Binder design against a Rotaria poly [ADP-ribose] polymerase

The target is poly [ADP-ribose] polymerase from Rotaria, possibly a single domain of it.

Target sequence: MNAEKFLYHGCSDVAALNITQDYFNRSFAGKNGTVYGNGVYFSSMASYSHSYAVPNKHGKRCMFYARVLVGHTTLGDTTMKVCPQNYQTTTDGEHIYVTYHDTQAYRQYLICYK

Starting minibinder: DEEEEELLSIIEKILEILRRILEEIGLSQAVSSIEVEDYTLRKEGDIIIIDLNAKGFEFEITFFFKDSQ

All structures were modeled, and all binding outcomes are predictions from those models rather than measurements.

In the first round, calculations indicated that tryptophan in place of the binder's Lys13, with phenylalanine in place of Glu60, disfavored complex formation. On the first helix, Trp13 packed against and hydrogen-bonded to target Tyr109, which lysine had only grazed. On the third strand, however, position 60 lost its backbone hydrogen bond to target Cys112, and binder Phe64 stopped packing on target Tyr106. Weakened strand pairing may have outweighed the new contact. The starting sequence remained the working design.

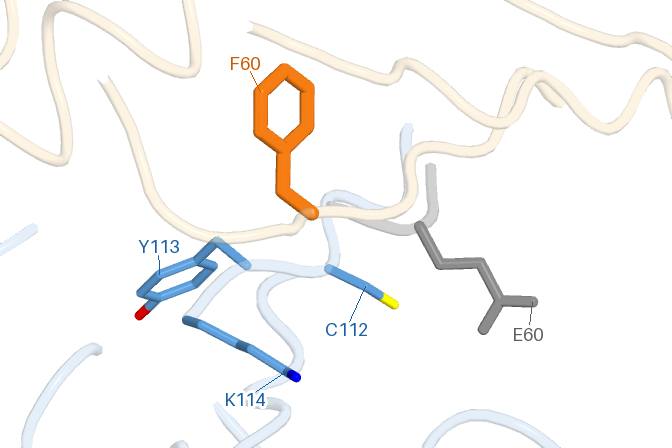
Phenylalanine in place of Glu60 near target Cys112, Tyr113 and Lys114, with the old side chain gray, the new one orange and target residues blue. Here and below, any dashes link polar atoms that lie close in one sampled model; a bond that most other predictions lack is treated as absent in the text.

With arginine in place of the binder's Glu60, predicted binding improved, and the mutation was kept. The backbone bond to target Cys112 survived, while binder Ile21 lost contact with target Met63 and binder Glu58 lost its salt bridge to target Lys114. These contacts did not explain the gain.

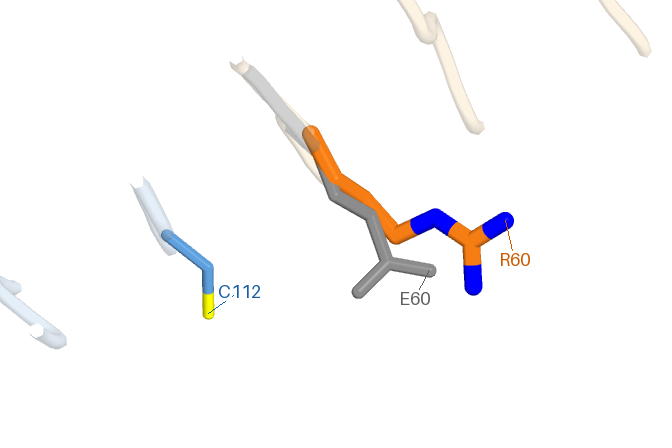
Arginine in place of Glu60, beside target Cys112.

The predicted effect of methionine in place of Ile21 and glycine in place of Glu24, both on the binder's first helix, was neither stronger nor weaker binding. The longer, flexible methionine added target Met63 and Tyr113 to the existing contacts with Tyr8 and Ile111. Glycine gave up hydrogen bonds to the backbone of target Ala46 and Ser47. Gain and loss may have canceled, and neither mutation was retained.

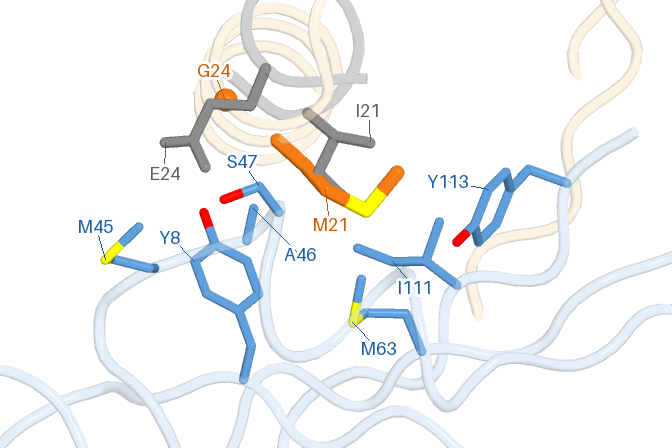
Methionine in place of Ile21 and glycine in place of Glu24, with target Tyr8, Ala46, Ser47, Met63, Ile111 and Tyr113.

Calculations indicated that threonine in place of the binder's Glu24, with leucine in place of Phe64, strongly disfavored complex formation. Threonine rested against target Ala46 and Ser47 without hydrogen-bonding. Leucine, on the third strand, preserved the backbone bonds and the contact with target Arg107, but lost the ring's packing on Thr20 and Tyr106. That lost coverage was a plausible cause, though it was not isolated. Both were dropped.

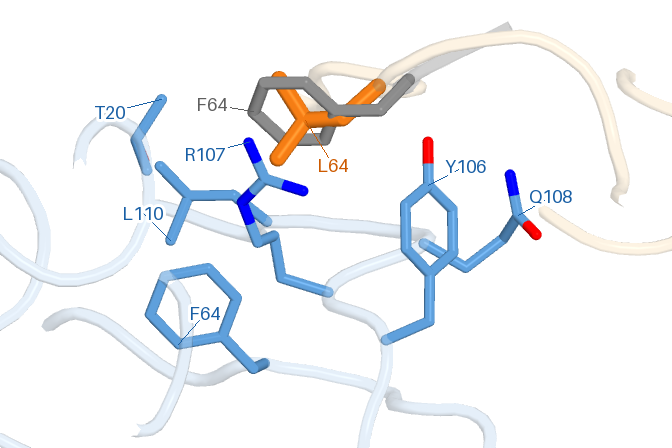
Leucine in place of Phe64, with target Thr20, Tyr106, Arg107 and Gln108.

With tryptophan in place of the binder's Glu58, leucine in place of Lys66 and tyrosine in place of Gln69, predicted binding was essentially unchanged. Trp58 kept the strand's backbone bond to target Lys114 and spread across target Lys60, Cys112 and Tyr113. In the closing loop, Leu66 traded a backbone bond to target Tyr106 for packing, while Tyr69 only brushed the surface. Binder Phe64 also lost a bond to target Tyr106. The added bulk brought no net benefit and was discarded.

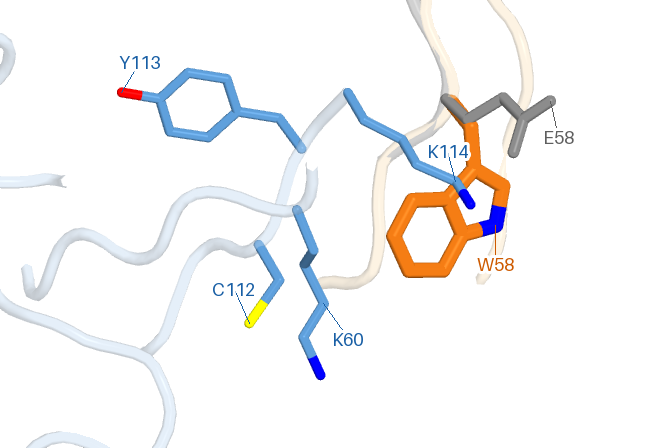
Tryptophan in place of Glu58, with target Lys60, Cys112, Tyr113 and Lys114.

The expected effect of methionine in place of the binder's Ile21, aspartate in place of Phe65 and proline in place of Lys66 was stronger binding. Met21 again reached target Tyr8, Met63, Ile111 and Tyr113. In the loop, Asp65 made a backbone bond to target Tyr106, where phenylalanine had made no lasting contact. Pro66 exchanged lysine's backbone bond for packing on target Tyr106 and Gln108, although binder Phe64 lost some contact with both. Fuller hydrophobic packing and a stiffer loop could each have helped. All three joined the working design.

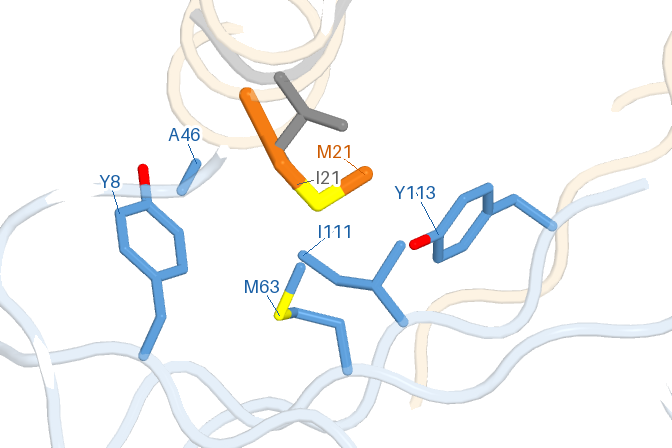
Methionine in place of Ile21, with target Tyr8, Met63, Ile111 and Tyr113.

Calculations indicated that histidine in place of Phe57, valine in place of Ile61 and tyrosine in place of Phe63, all on the binder's third strand, favored complex formation. His57 hydrogen-bonded to the backbone of target Lys114, which phenylalanine had scarcely reached. Val61 still packed on target Ile111, and Tyr63 on target Gln108 and Tyr109. The new bond was a possible explanation, but credit belonged to the set, which was carried forward.

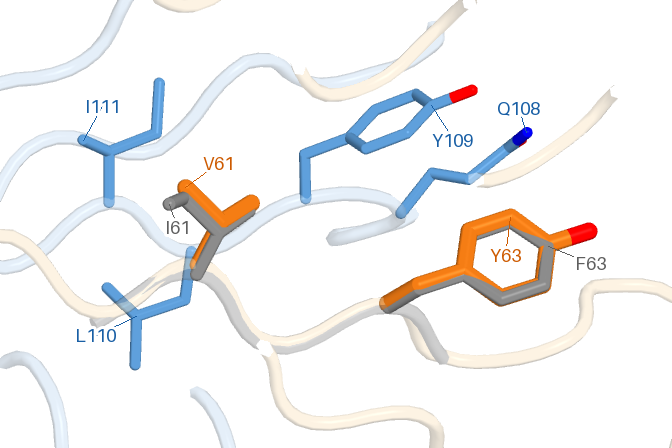
Tyrosine in place of Phe63 and valine in place of Ile61, with target Gln108, Tyr109 and Ile111.

With leucine in place of the binder's Asp65, predicted binding deteriorated, so aspartate stayed. The backbone bond to target Tyr106 persisted and binder Phe64 regained one to target Gln108, but neighboring Pro66 lost its packing on both target residues. A short polar side chain may better support this loop's shape.

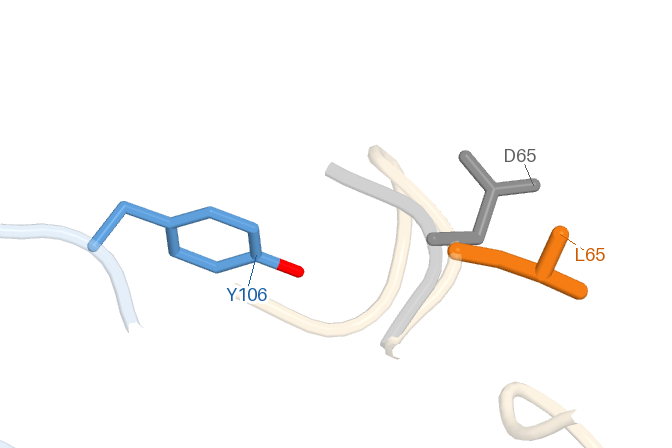
Leucine in place of Asp65, beside target Tyr106.

The likely effect of histidine in place of the binder's Ile25 and leucine in place of Phe59 was little change in predicted binding. His25 lost the helix's packing on target Ala46, His50 and Tyr113, while Leu59 kept the strand against Tyr113 and added Ile111. The binder shifted, bringing the start of its first helix onto the target and withdrawing Ile14 and Ile17 from target Tyr109. One set of contacts seemingly replaced another, and neither mutation was kept.

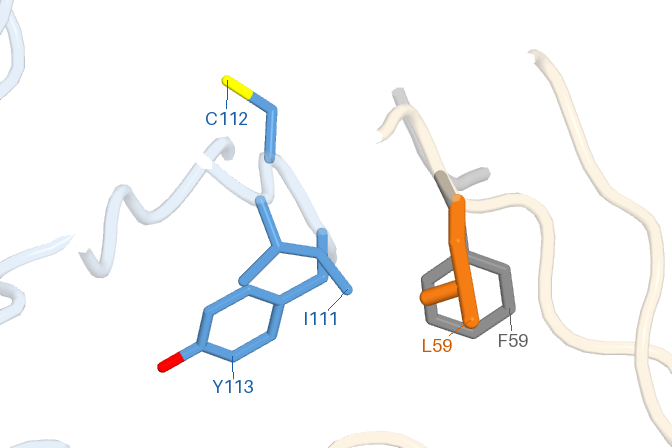
Leucine in place of Phe59, with target Ile111, Cys112 and Tyr113.

Calculations indicated that valine in place of Ala30 and lysine in place of Val36, on the binder's second helix, favored complex formation. Neither position made sustained target contact before or after, so the interface offered no explanation, although an effect on the binder's own fold was possible. Both entered the working design.

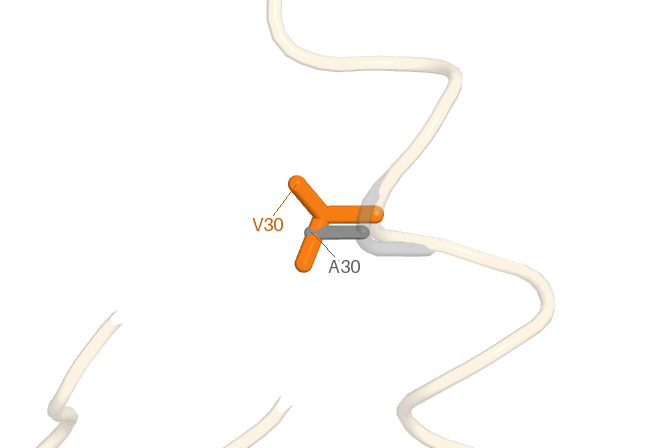
Valine in place of Ala30, with no target residue close enough to show.

With glycine alone in place of the binder's Glu24, predicted binding held steady. Glutamate had packed on target Ala46 and hydrogen-bonded to its backbone, whereas glycine just skimmed Ala46 and Ser47. Those interactions therefore appeared dispensable, though glutamate was retained.

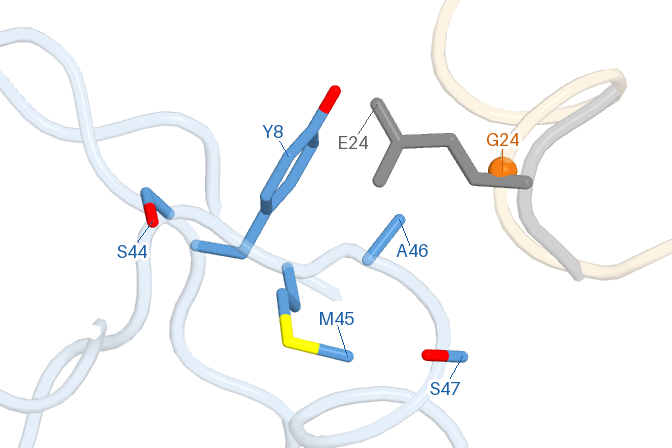
Glycine in place of Glu24, near target Ala46 and Ser47.

The computed effect of arginine in place of Ile47, on the binder's second strand, was neither stronger nor weaker binding. Isoleucine had no stable target contact, and arginine only grazed target Thr20, presumably too lightly to matter. It was not adopted.

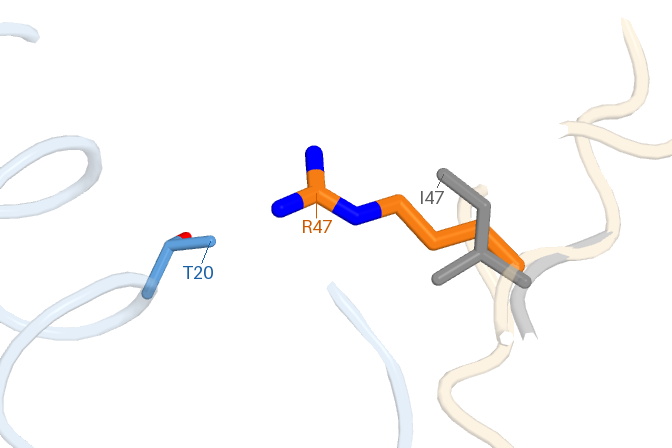
Arginine in place of Ile47, near target Thr20.

Calculations indicated that aspartate in place of the binder's His57, threonine in place of Phe64 and glycine in place of Asp65 strongly disfavored complex formation. Asp57 lost the bond to target Lys114. Thr64 still paired with the backbone of target Gln108 but no longer covered Thr20, Tyr106 or Arg107. Gly65 kept its backbone bond, yet binder Pro66 came away from the target. Both ends of the strand had apparently loosened, and all three were rejected.

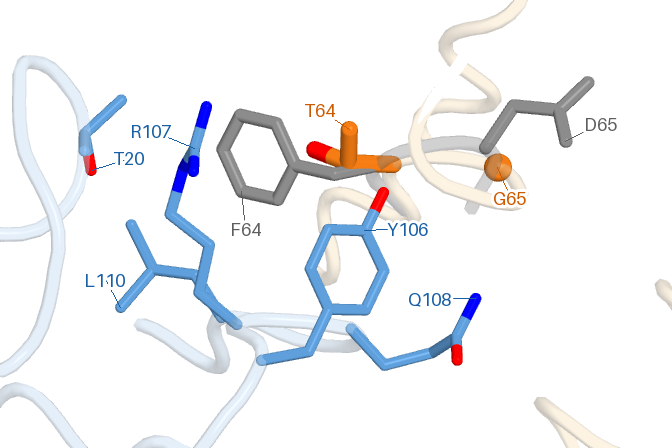
Threonine in place of Phe64 and glycine in place of Asp65, with target Thr20, Tyr106, Arg107 and Gln108.

With leucine in place of the binder's Met21 and lysine in place of Phe59, predicted binding deteriorated sharply. Leu21 no longer reached target Tyr8, and Lys59 lost the packing on target Tyr113. The binder moved, breaking its backbone bonds to target Cys112 and Lys114. Since leucine at 59 had been tolerated, placing a charge against this hydrophobic patch was a likely contributor. Neither was kept.

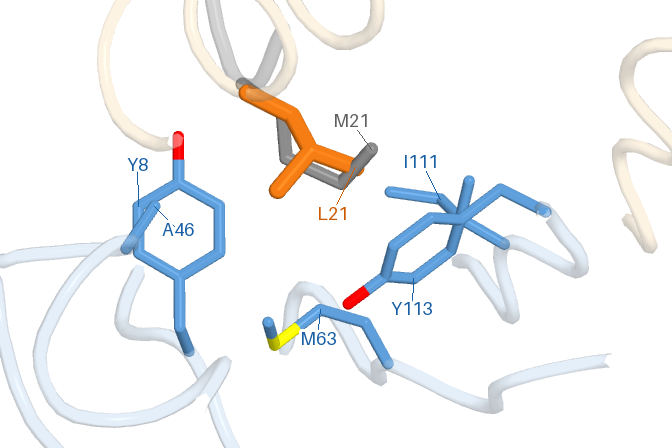
Leucine in place of Met21, with target Tyr8, Met63, Ile111 and Tyr113.

The expected effect of asparagine in place of the binder's Asp65 was unchanged binding. The backbone bond to target Tyr106 remained. Alongside the leucine result, this suggested that small size and polarity mattered more than charge. Aspartate stayed.

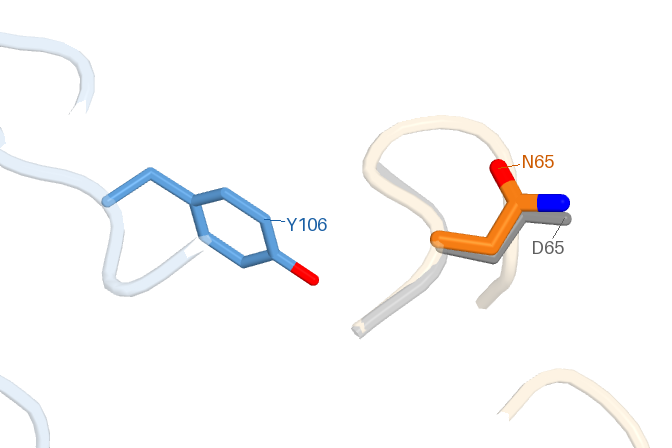
Asparagine in place of Asp65, beside target Tyr106.

Calculations indicated that proline in place of the binder's Glu3 was neutral toward complex formation. Neither residue engaged the target, and proline is often tolerated at the start of a helix. The working design was unchanged.

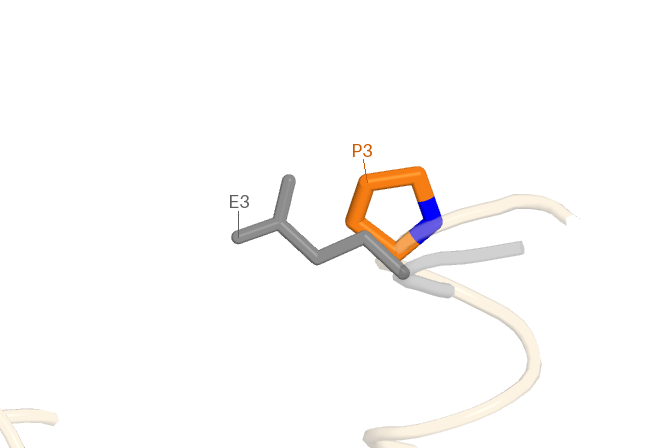
Proline in place of Glu3, with no target residue close enough to show.

With alanine in place of the binder's Ile17, leucine in place of Ser33 and isoleucine in place of Ala54, predicted binding stayed about level. Ala17 kept the first helix's contact with target Tyr109 but lost target Tyr65, against which binder Arg20 now packed, perhaps compensating. Positions 33 and 54 remained off the interface. None was retained.

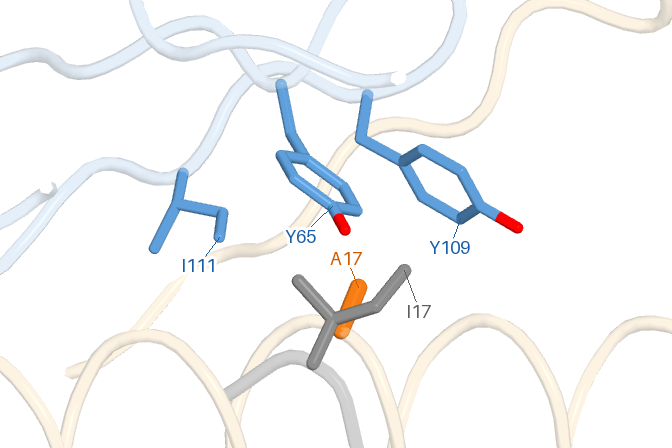
Alanine in place of Ile17, with target Tyr65, Tyr109 and Ile111.

The predicted effect of alanine in place of the binder's Ile17, glycine in place of Glu24 and threonine in place of Leu52 was no appreciable change in binding. Binder Arg20 again took over contact with target Tyr65. Gly24 replaced glutamate's contacts at target Ala46 with a backbone bond to Ser47, and position 52 stayed clear of the target. The helix seemed to tolerate both truncations, but none of the three was adopted.

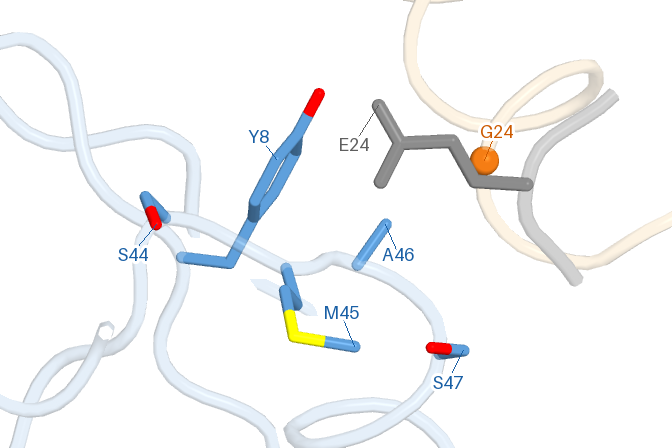
Glycine in place of Glu24, near target Ala46 and Ser47.

The best design came from the tenth round and carried Met21, Val30, Lys36, His57, Arg60, Val61, Tyr63, Asp65 and Pro66. Its predicted binding was far better than that of the starting design, with a confidently modeled interface.

Final sequence: DEEEEELLSIIEKILEILRRMLEEIGLSQVVSSIEKEDYTLRKEGDIIIIDLNAKGHEFRVTYFDPDSQ

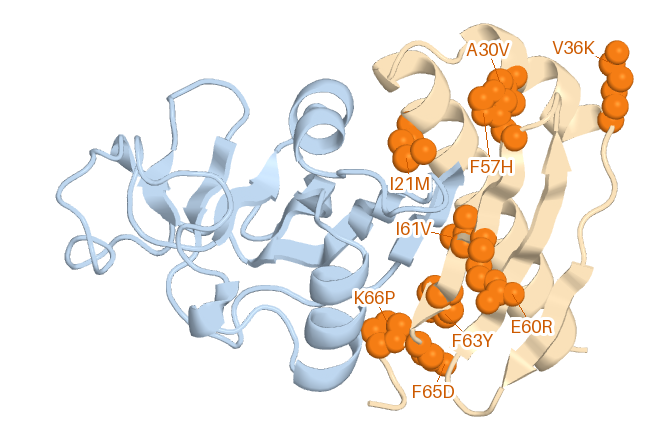
The final complex, with the target pale blue, the binder pale orange and side chains that differ from the start as orange spheres.

Overall, the predictions favor a binder strand that pairs through positions 58, 60, 62 and 64 with the backbone of target Lys114, Cys112, Leu110 and Gln108. On that strand they favor arginine at 60, hydrophobic side chains at 59 and 61 against target Tyr113 and Ile111, and aromatic rings at 63 against target Tyr109 and at 64 across target Thr20, Tyr106 and Arg107. A short polar residue at 65 suits the following loop. Methionine at 21, spanning target Tyr8, Met63, Ile111 and Tyr113, is also favored, as are histidine at 57 and proline at 66, though each was gained only in combination. Binder positions 17 and 24 appear forgiving.

The predictions argue against leucine at binder position 65 and, on evidence from combined mutations, against shrinking Phe64, putting a charge at 59 or putting phenylalanine at 60. They give no reason to add bulk at the edges simply to make more contact.